# Editing a minibinder against a halobacterial signalling protein

A lysine on a target loop, charged at its tip but oily along its stem, stands beside a patch of valines and tyrosines. This mixed surface belongs to a putative signal-transduction protein from Halobacteria, paired here with an 81-residue helical minibinder. All structures and changes in binding are computed, and none has been checked by experiment.

Target: MRVQKLMTTPVVTVPADASLERAVERMLTERVGSVVLTHDGDPTGILTETDAMHAGVVTDRPFAAIEVRAVASSSLETISPETTVRAAVEQMQRNDVKKLPVVERLELVGLLTVTDIVYAYSDIVSETVDAADRRNRWETDSDRWRLDGR

Starting binder: SERERRYLRMLEGMNEDEFADVFDRFFEKGGREDGEDTSRNSEAYRNLRRFAMEEFRLLKRGEADEDTELFLFLIKLRVLN

Predicted complex (target, then binder):
Amino acid sequence: MRVQKLMTTPVVTVPADASLERAVERMLTERVGSVVLTHDGDPTGILTETDAMHAGVVTDRPFAAIEVRAVASSSLETISPETTVRAAVEQMQRNDVKKLPVVERLELVGLLTVTDIVYAYSDIVSETVDAADRRNRWETDSDRWRLDGR
Amino acid sequence: SERERRYLRMLEGMNEDEFADVFDRFFEKGGREDGEDTSRNSEAYRNLRRFAMEEFRLLKRGEADEDTELFLFLIKLRVLN
Repeated sequence: MRVQKLMTTPVVTVPADASLERAVERMLTERVGSVVLTHDGDPTGILTETDAMHAGVVTDRPFAAIEVRAVASSSLETISPETTVRAAVEQMQRNDVKKLPVVERLELVGLLTVTDIVYAYSDIVSETVDAADRRNRWETDSDRWRLDGR
Repeated sequence: SERERRYLRMLEGMNEDEFADVFDRFFEKGGREDGEDTSRNSEAYRNLRRFAMEEFRLLKRGEADEDTELFLFLIKLRVLN
């Protein structure tokens, strides 16, 4: 199974020089818990609702006075849509992240989350739970998601 | 991994009510940070919760395979972060 099958689209973004107020407004309007920061179309960071609340508490400043790039993490891990879900999980583990922007040919094309992965697994297994061996379902796809499988 | 094995040992020490609390915290945190609608009244939430309880029971019976262990690890990873 490949990342492109499970990733969320479209990606909700804000410019990296936008205010925290604009970023939170986008989260509320789009009903998302995070936004991807961009500069010239390139993803440069992720900002979550928790990051926004923390910044407000720590700075005691209005959200309009805070820039999102000052709040968001400075390094960003990305993956390609052709990456396997197993490899994506390994990258999430390695980097202690729960979300990965998906980039293809230098373009932001999606966002993969732990939630996307767990829902996909449950949907596939629930469809086969009473009628068939669920491990064989995963094995008949070319993509295996087991950590120690090859 | 050693991190994965440590988390699984923590889960094996839980009863079903404790795991249900872990799962419910997973969704509250994930919905806010991942941008997904995680209303506890949604059909998708209820289906995933029921599935997660079944996978936890496999772990408690010593019947979890590597895919079940990975699924439960991802639930725990979300809650701890």

Each round edits the working design, the best so far, and its edits carry forward only if the variant ranks higher.

## Tryptophan in place of Phe71, isoleucine in place of Phe73, glutamine in place of Leu74

What does reworking the binder's fourth helix do? The variant ranks lower, with no reliable pose. Leu74 lies against target Val89, Val114 and Val118, where polar glutamine may fit poorly, though either phenylalanine edit could also matter.

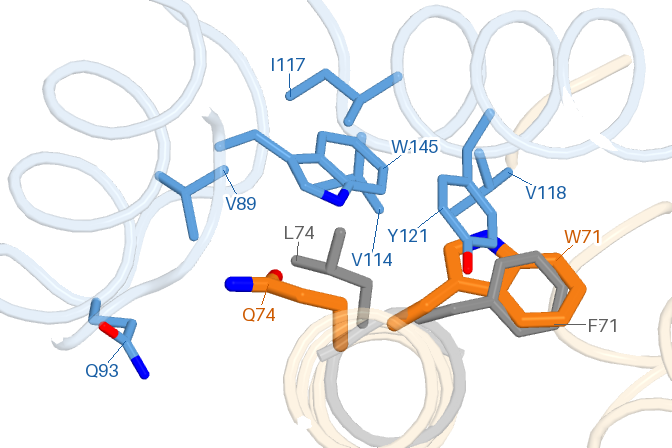
Gln74 and Trp71 near target Val89 and Val118, overlaid on the earlier pose, with old side chains gray, new ones orange and target residues blue. Throughout, dashed lines are the polar contacts of just the one model drawn; the text counts only contacts that most of the models share.

## Leucine in place of Phe27, glutamine in place of Lys29, tryptophan in place of Phe51

How does changing two aromatics and removing a charge fare? It is predicted to diminish binding. Beforehand, Phe27 meets target Tyr119, Lys29 sits near the similarly charged target Lys98, and Phe51 covers target Tyr121, Ser122 and Val125. The variant cannot be placed confidently, leaving the cause open.

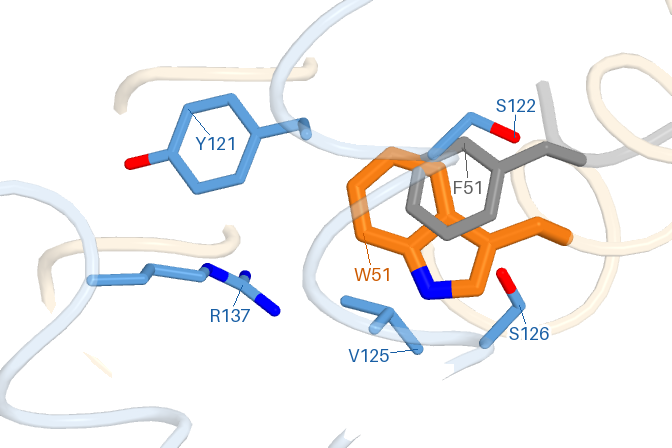
Tryptophan in place of Phe51, near target Tyr121, Ser122 and Val125.

## Phenylalanine in place of Arg3, threonine in place of Asp34, tryptophan in place of Gly35

What about fewer charges and more rings? The combination is predicted to be deleterious. Its pose is uncertain, but losing the salt bridges from Arg3 to target Asp96 and Asp34 to target Lys99 may contribute.

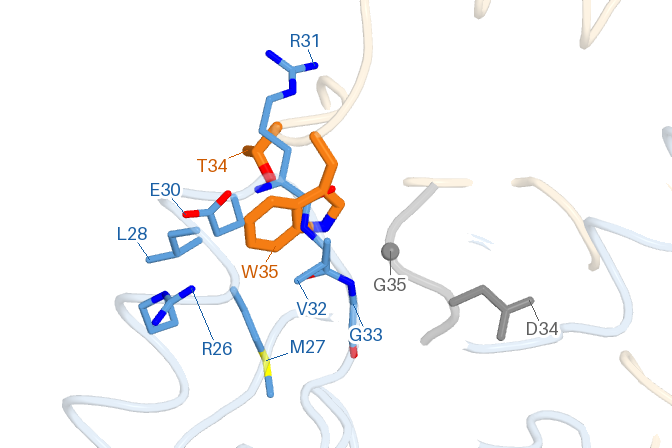
Trp35 and Thr34 overlaid on the earlier pose, near target Arg31 and Val32.

## Leucine in place of Glu33

Does this glutamate matter? The edit is predicted to be neutral. Glu33's hydrogen bonds and salt bridge to target Lys98 give way to glancing contact with target Glu49 and Met53. Binder Leu74 newly reaches target Ile117, perhaps compensating.

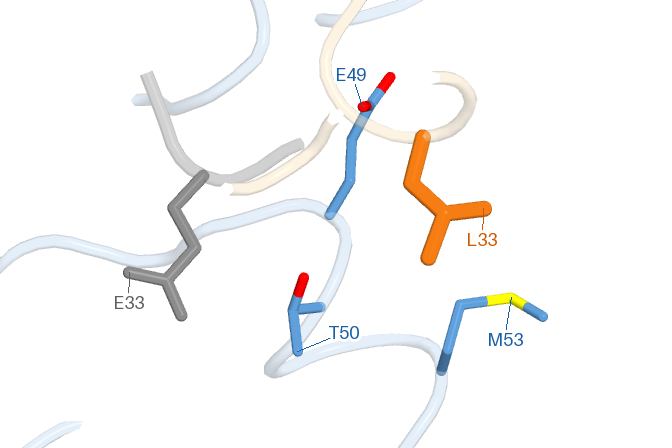
Leucine in place of Glu33 near target Glu49 and Met53, with the old binder overlaid on the new pose.

## Asparagine in place of Arg32

And the neighbouring arginine? The rank barely moves. Both side chains only graze target Glu49, so probably little is at stake.

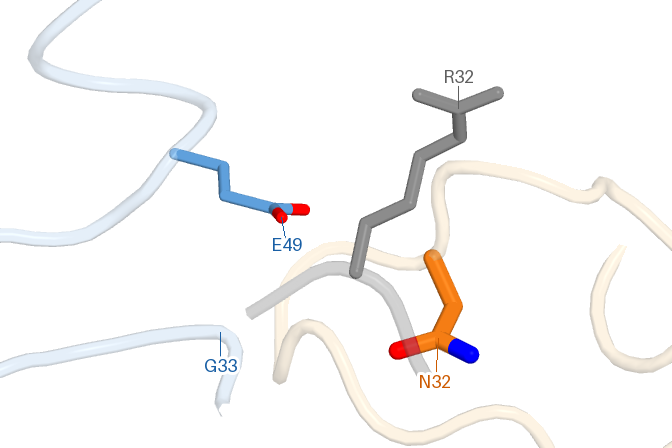
Asparagine in place of Arg32, near target Gly33 and Glu49.

## Serine in place of Glu33, threonine in place of Glu55, tyrosine in place of Leu74

What do three hydroxyl-bearing side chains bring? They are expected to reduce affinity, and no dependable pose emerges. Salt bridges to target Lys98 and Arg134 are forfeited, and tyrosine may crowd the target's valines.

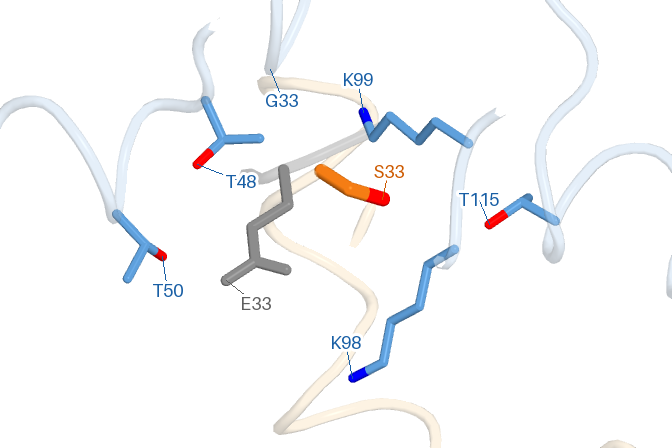
Serine in place of Glu33, near target Thr50, Lys98 and Lys99.

## Arginine in place of Phe26, tryptophan in place of Glu55

What if a ring becomes a charge, and a charge a ring? This variant ranks lower, its placement unresolved. Phe26 rests on target Val118, an unlikely partner for arginine, while tryptophan cannot keep Glu55's salt bridge to target Arg134.

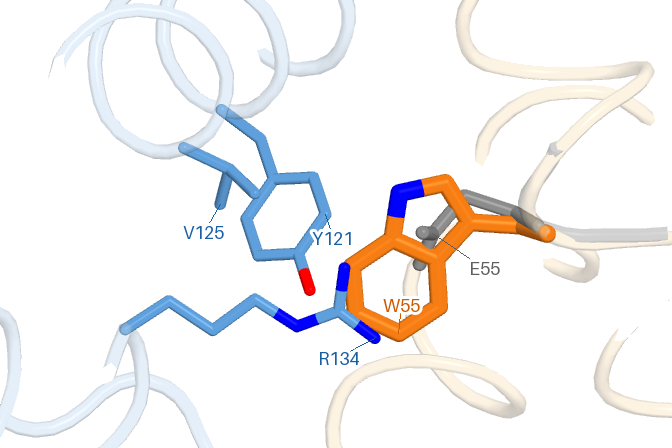
Tryptophan in place of Glu55, overlaid on the earlier pose near target Tyr121 and Arg134.

## Serine in place of Phe51, tyrosine in place of Leu77

How does shrinking one side chain while enlarging another turn out? It is predicted to boost binding greatly, and both edits enter the working design.

Leu77 only brushes target Lys98. Tyr77 nestles against target Gln93, Val97, Lys98 and Val114, and hydrogen-bonds to the backbone of target Met92 and Val97. A ring tipped with a hydroxyl seems well suited to a niche offering both packing and backbone partners. Ser51 keeps contact with target Ser122 and Val125, while binder Glu55 takes over at target Tyr121. This round cannot divide the credit.

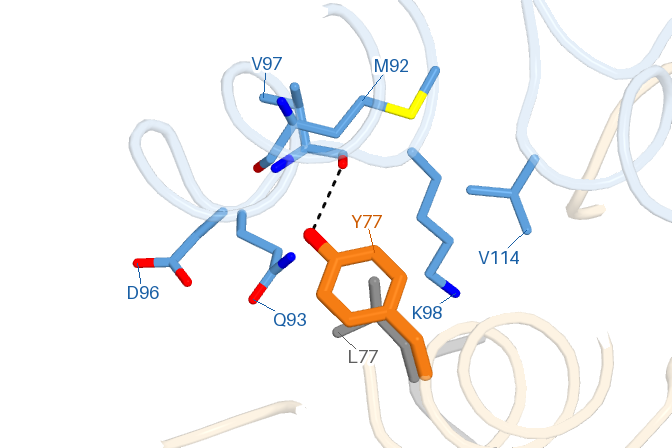
Tyrosine in place of Leu77, among target Met92, Val97 and Lys98.

## Tyrosine in place of Leu74

Does the same substitution suit a site one helical turn away? It ranks far lower, and modelling settles on no clear pose. Leu74 fits against target Val89, Val114 and Ile117, where tyrosine is probably too bulky or too polar.

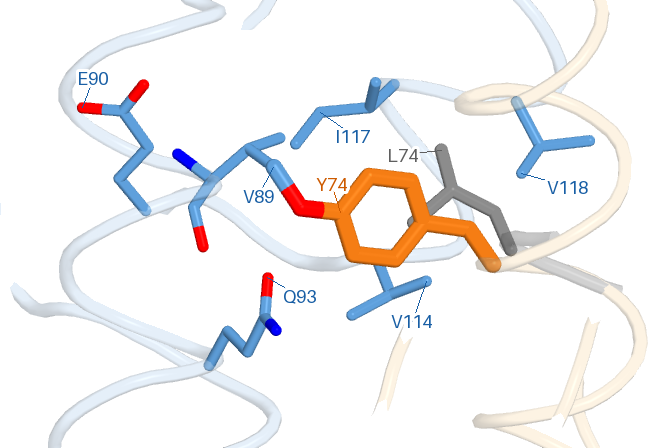
Tyrosine in place of Leu74, near target Val89, Val114 and Ile117.

## Alanine in place of Arg3, valine in place of Arg78

What follows from replacing two arginines? Affinity is expected to fall sharply. Ala3 loses the salt bridge to target Asp96, and position 78 moves from target Val114 to Val118. The binder shifts, and its Phe71, Leu74 and Ile75 each lose some hydrophobic packing, which may explain the drop.

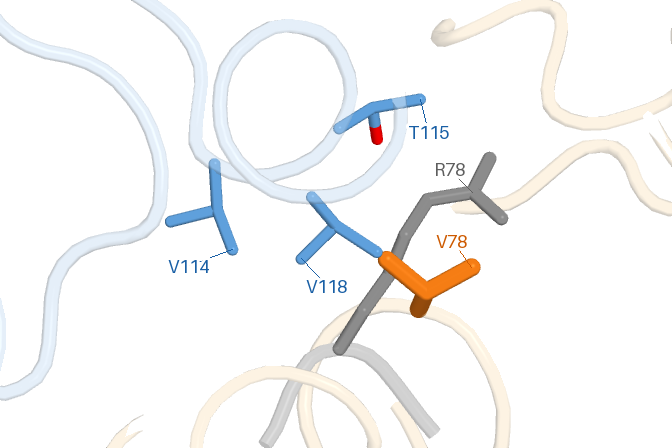
Valine in place of Arg78, near target Val114 and Val118.

## Valine in place of Ser51

Does this position prefer a hydroxyl or a small hydrophobic branch? Valine is predicted to be beneficial and is kept. It touches the same target residues, Ser122 and Val125, perhaps more snugly. Binder Asn47 and Arg50 also gain hydrogen bonds to target Ser126.

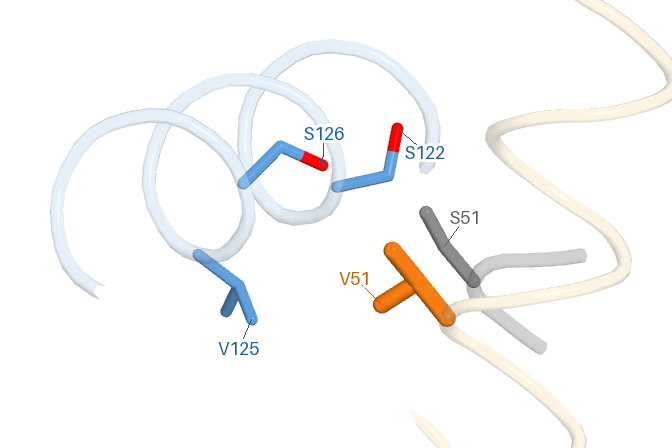
Valine in place of Ser51, beside target Ser122, Val125 and Ser126.

## Arginine in place of Glu36, glutamine in place of Arg50, valine in place of Arg78

What happens when charge is redistributed? The trio is expected to enhance affinity and joins the working design. Glu36 has no lasting partner, whereas Arg36 forms a salt bridge with target Asp116 and leans on target Tyr119. Val78 keeps contact with target Val114 while removing a positive charge beside target Lys98. Together these plausibly outweigh Arg50's lost hydrogen bond to target Ser126.

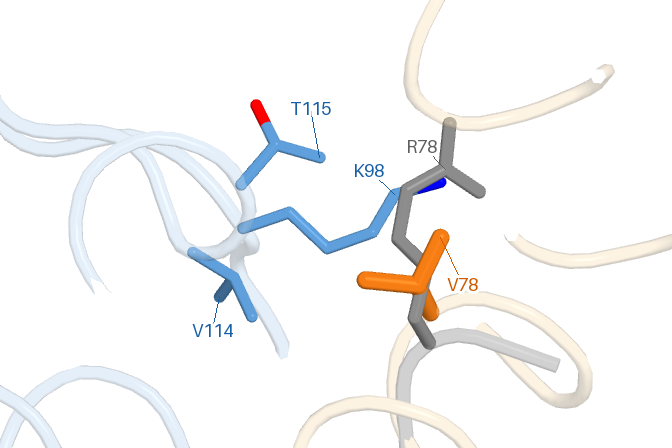
Valine in place of Arg78, near target Lys98 and Val114.

## Lysine in place of Leu70

Can lysine's long stem stand in for leucine? The edit is predicted to be strongly deleterious. Leu70 lies on target Arg86 and Val89, but Lys70 merely skims target Gln93, and binder Glu4 loses its salt bridge to target Arg86. Lost packing and repulsion from that arginine are likely causes.

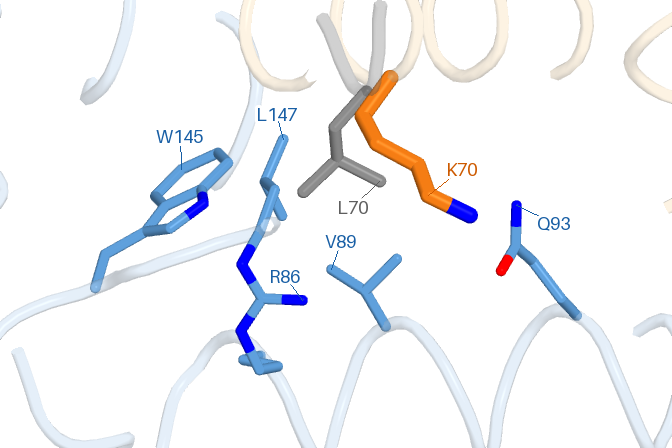
Lysine in place of Leu70, near target Arg86, Val89 and Gln93.

## Serine in place of Gly35, leucine in place of Tyr77

How does a loop edit fare alongside the original leucine? Predicted binding diminishes greatly. Position 35 remains on the fringe of the interface, while Leu77 retains only target Val114 and makes neither of tyrosine's hydrogen bonds. That loss is the likelier cause, though the edits are not separated here.

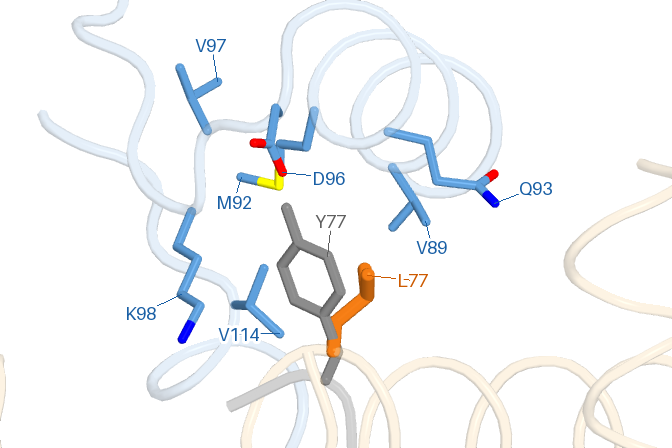
Leucine in place of Tyr77, near target Met92, Val97 and Val114.

## Leucine in place of Val51, tryptophan in place of Phe73, methionine in place of Leu74

What do longer hydrophobic side chains offer? They rank lower. Trp73 and Met74 keep their predecessors' partners, while Leu51 trades target Val125 for Tyr121. Some polar links change elsewhere, but the contacts give no clear explanation.

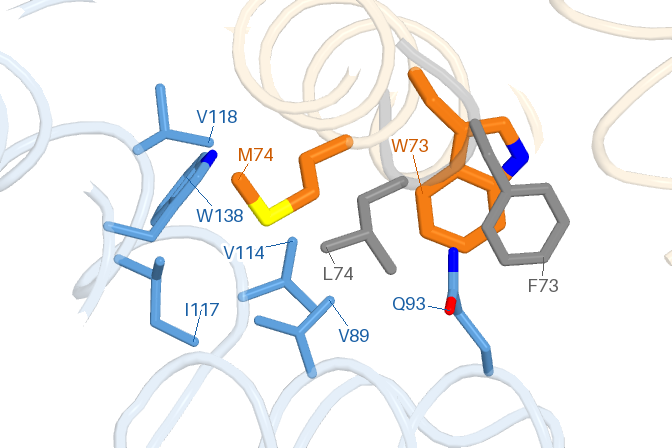
Met74 and Trp73 near target Val89, Gln93 and Val114.

## Proline in place of Arg3, tryptophan in place of Phe71

And proline in the first helix, with a larger ring in the fourth? The pair is expected to reduce affinity substantially. Trp71 keeps its packing and adds a hydrogen bond to the backbone of target Val118. However, the salt bridges from binder positions 3 and 4 to target Asp96 and Arg86 vanish, which may outweigh that gain.

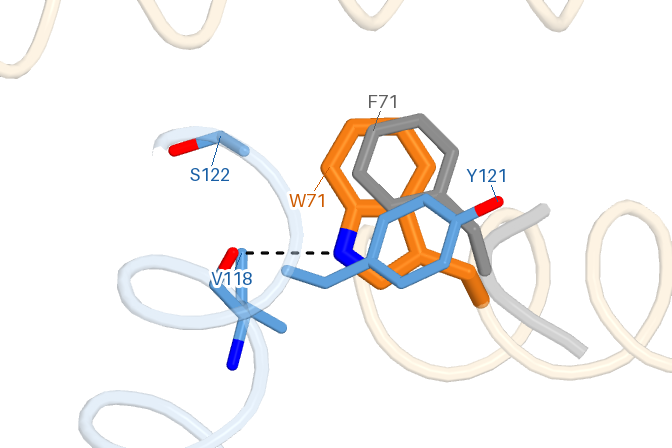
Tryptophan in place of Phe71, beside target Val118, Tyr121 and Ser122.

## Tryptophan in place of Glu33, arginine in place of Leu48

What comes of removing an acid and adding a base? The variant ranks lower. Arg48 stays on target Tyr119 and gains a salt bridge to target Asp123. Trp33 gives up the bridge to target Lys98, but so does the neutral Leu33 edit, so the cost may lie instead in binder Asp34 losing its hydrogen bonds to target Thr113 and Thr115.

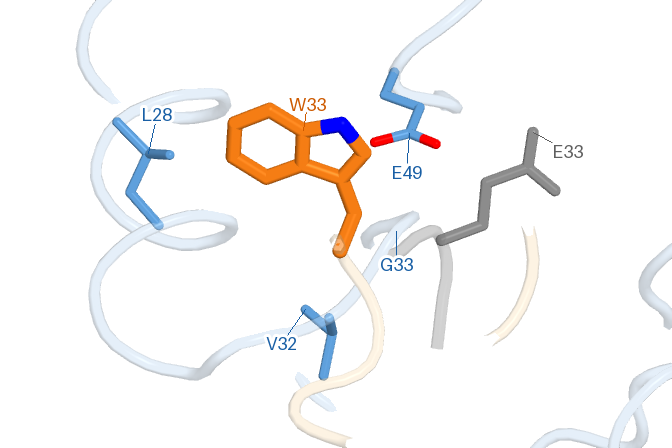
Tryptophan in place of Glu33 near target Val32 and Gly33, with the old binder overlaid on the new pose.

## Leucine in place of Tyr77

What does this edit do alone? It is predicted to diminish binding greatly. Leu77 makes a backbone hydrogen bond with target Lys98, but tyrosine's packing and its bonds to target Met92 and Val97 are gone. With nothing else edited, the loss traces to this position.

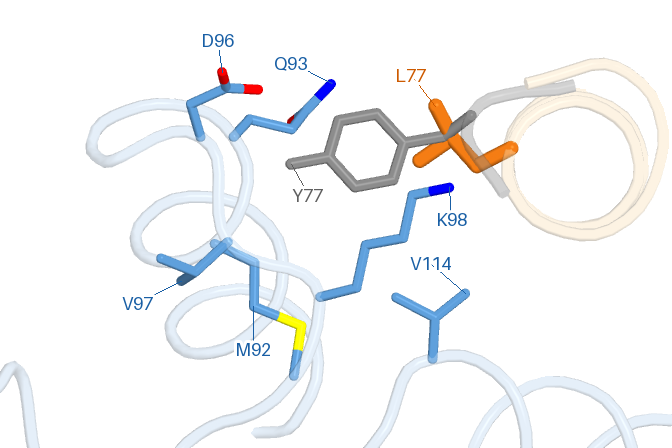
Leucine in place of Tyr77, among target Met92, Val97 and Lys98.

## The resulting design and what the target wants

The best design comes from round 12 and ranks far above the start, carrying Arg36, Gln50, Val51, Tyr77 and Val78.

Final binder: SERERRYLRMLEGMNEDEFADVFDRFFEKGGREDGRDTSRNSEAYRNLRQVAMEEFRLLKRGEADEDTELFLFLIKYVVLN

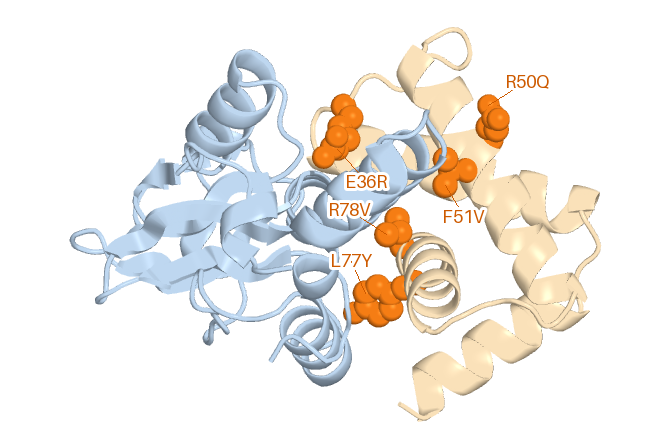
The final complex, with the target pale blue, the binder pale orange and side chains that differ from the start as orange spheres.

The predictions favor an interface centred on the binder's fourth helix: tyrosine at 77 to reach the target backbone beside Lys98, and leucines at 70 and 74 to cover target Val89 and its neighbours. At binder position 51, valine is preferred to serine. Arg36 facing target Asp116, Arg3 facing target Asp96, an uncharged Val78, and Phe26 and Phe71 on target Val118 also appear favorable, though only combined edits support them. Binder positions 32 and 33 tolerate some change.

The predictions disfavor lysine at 70, tyrosine at 74 and leucine at 77. They also give no support to adding bulk for its own sake, since every combination containing a new tryptophan ranks lower.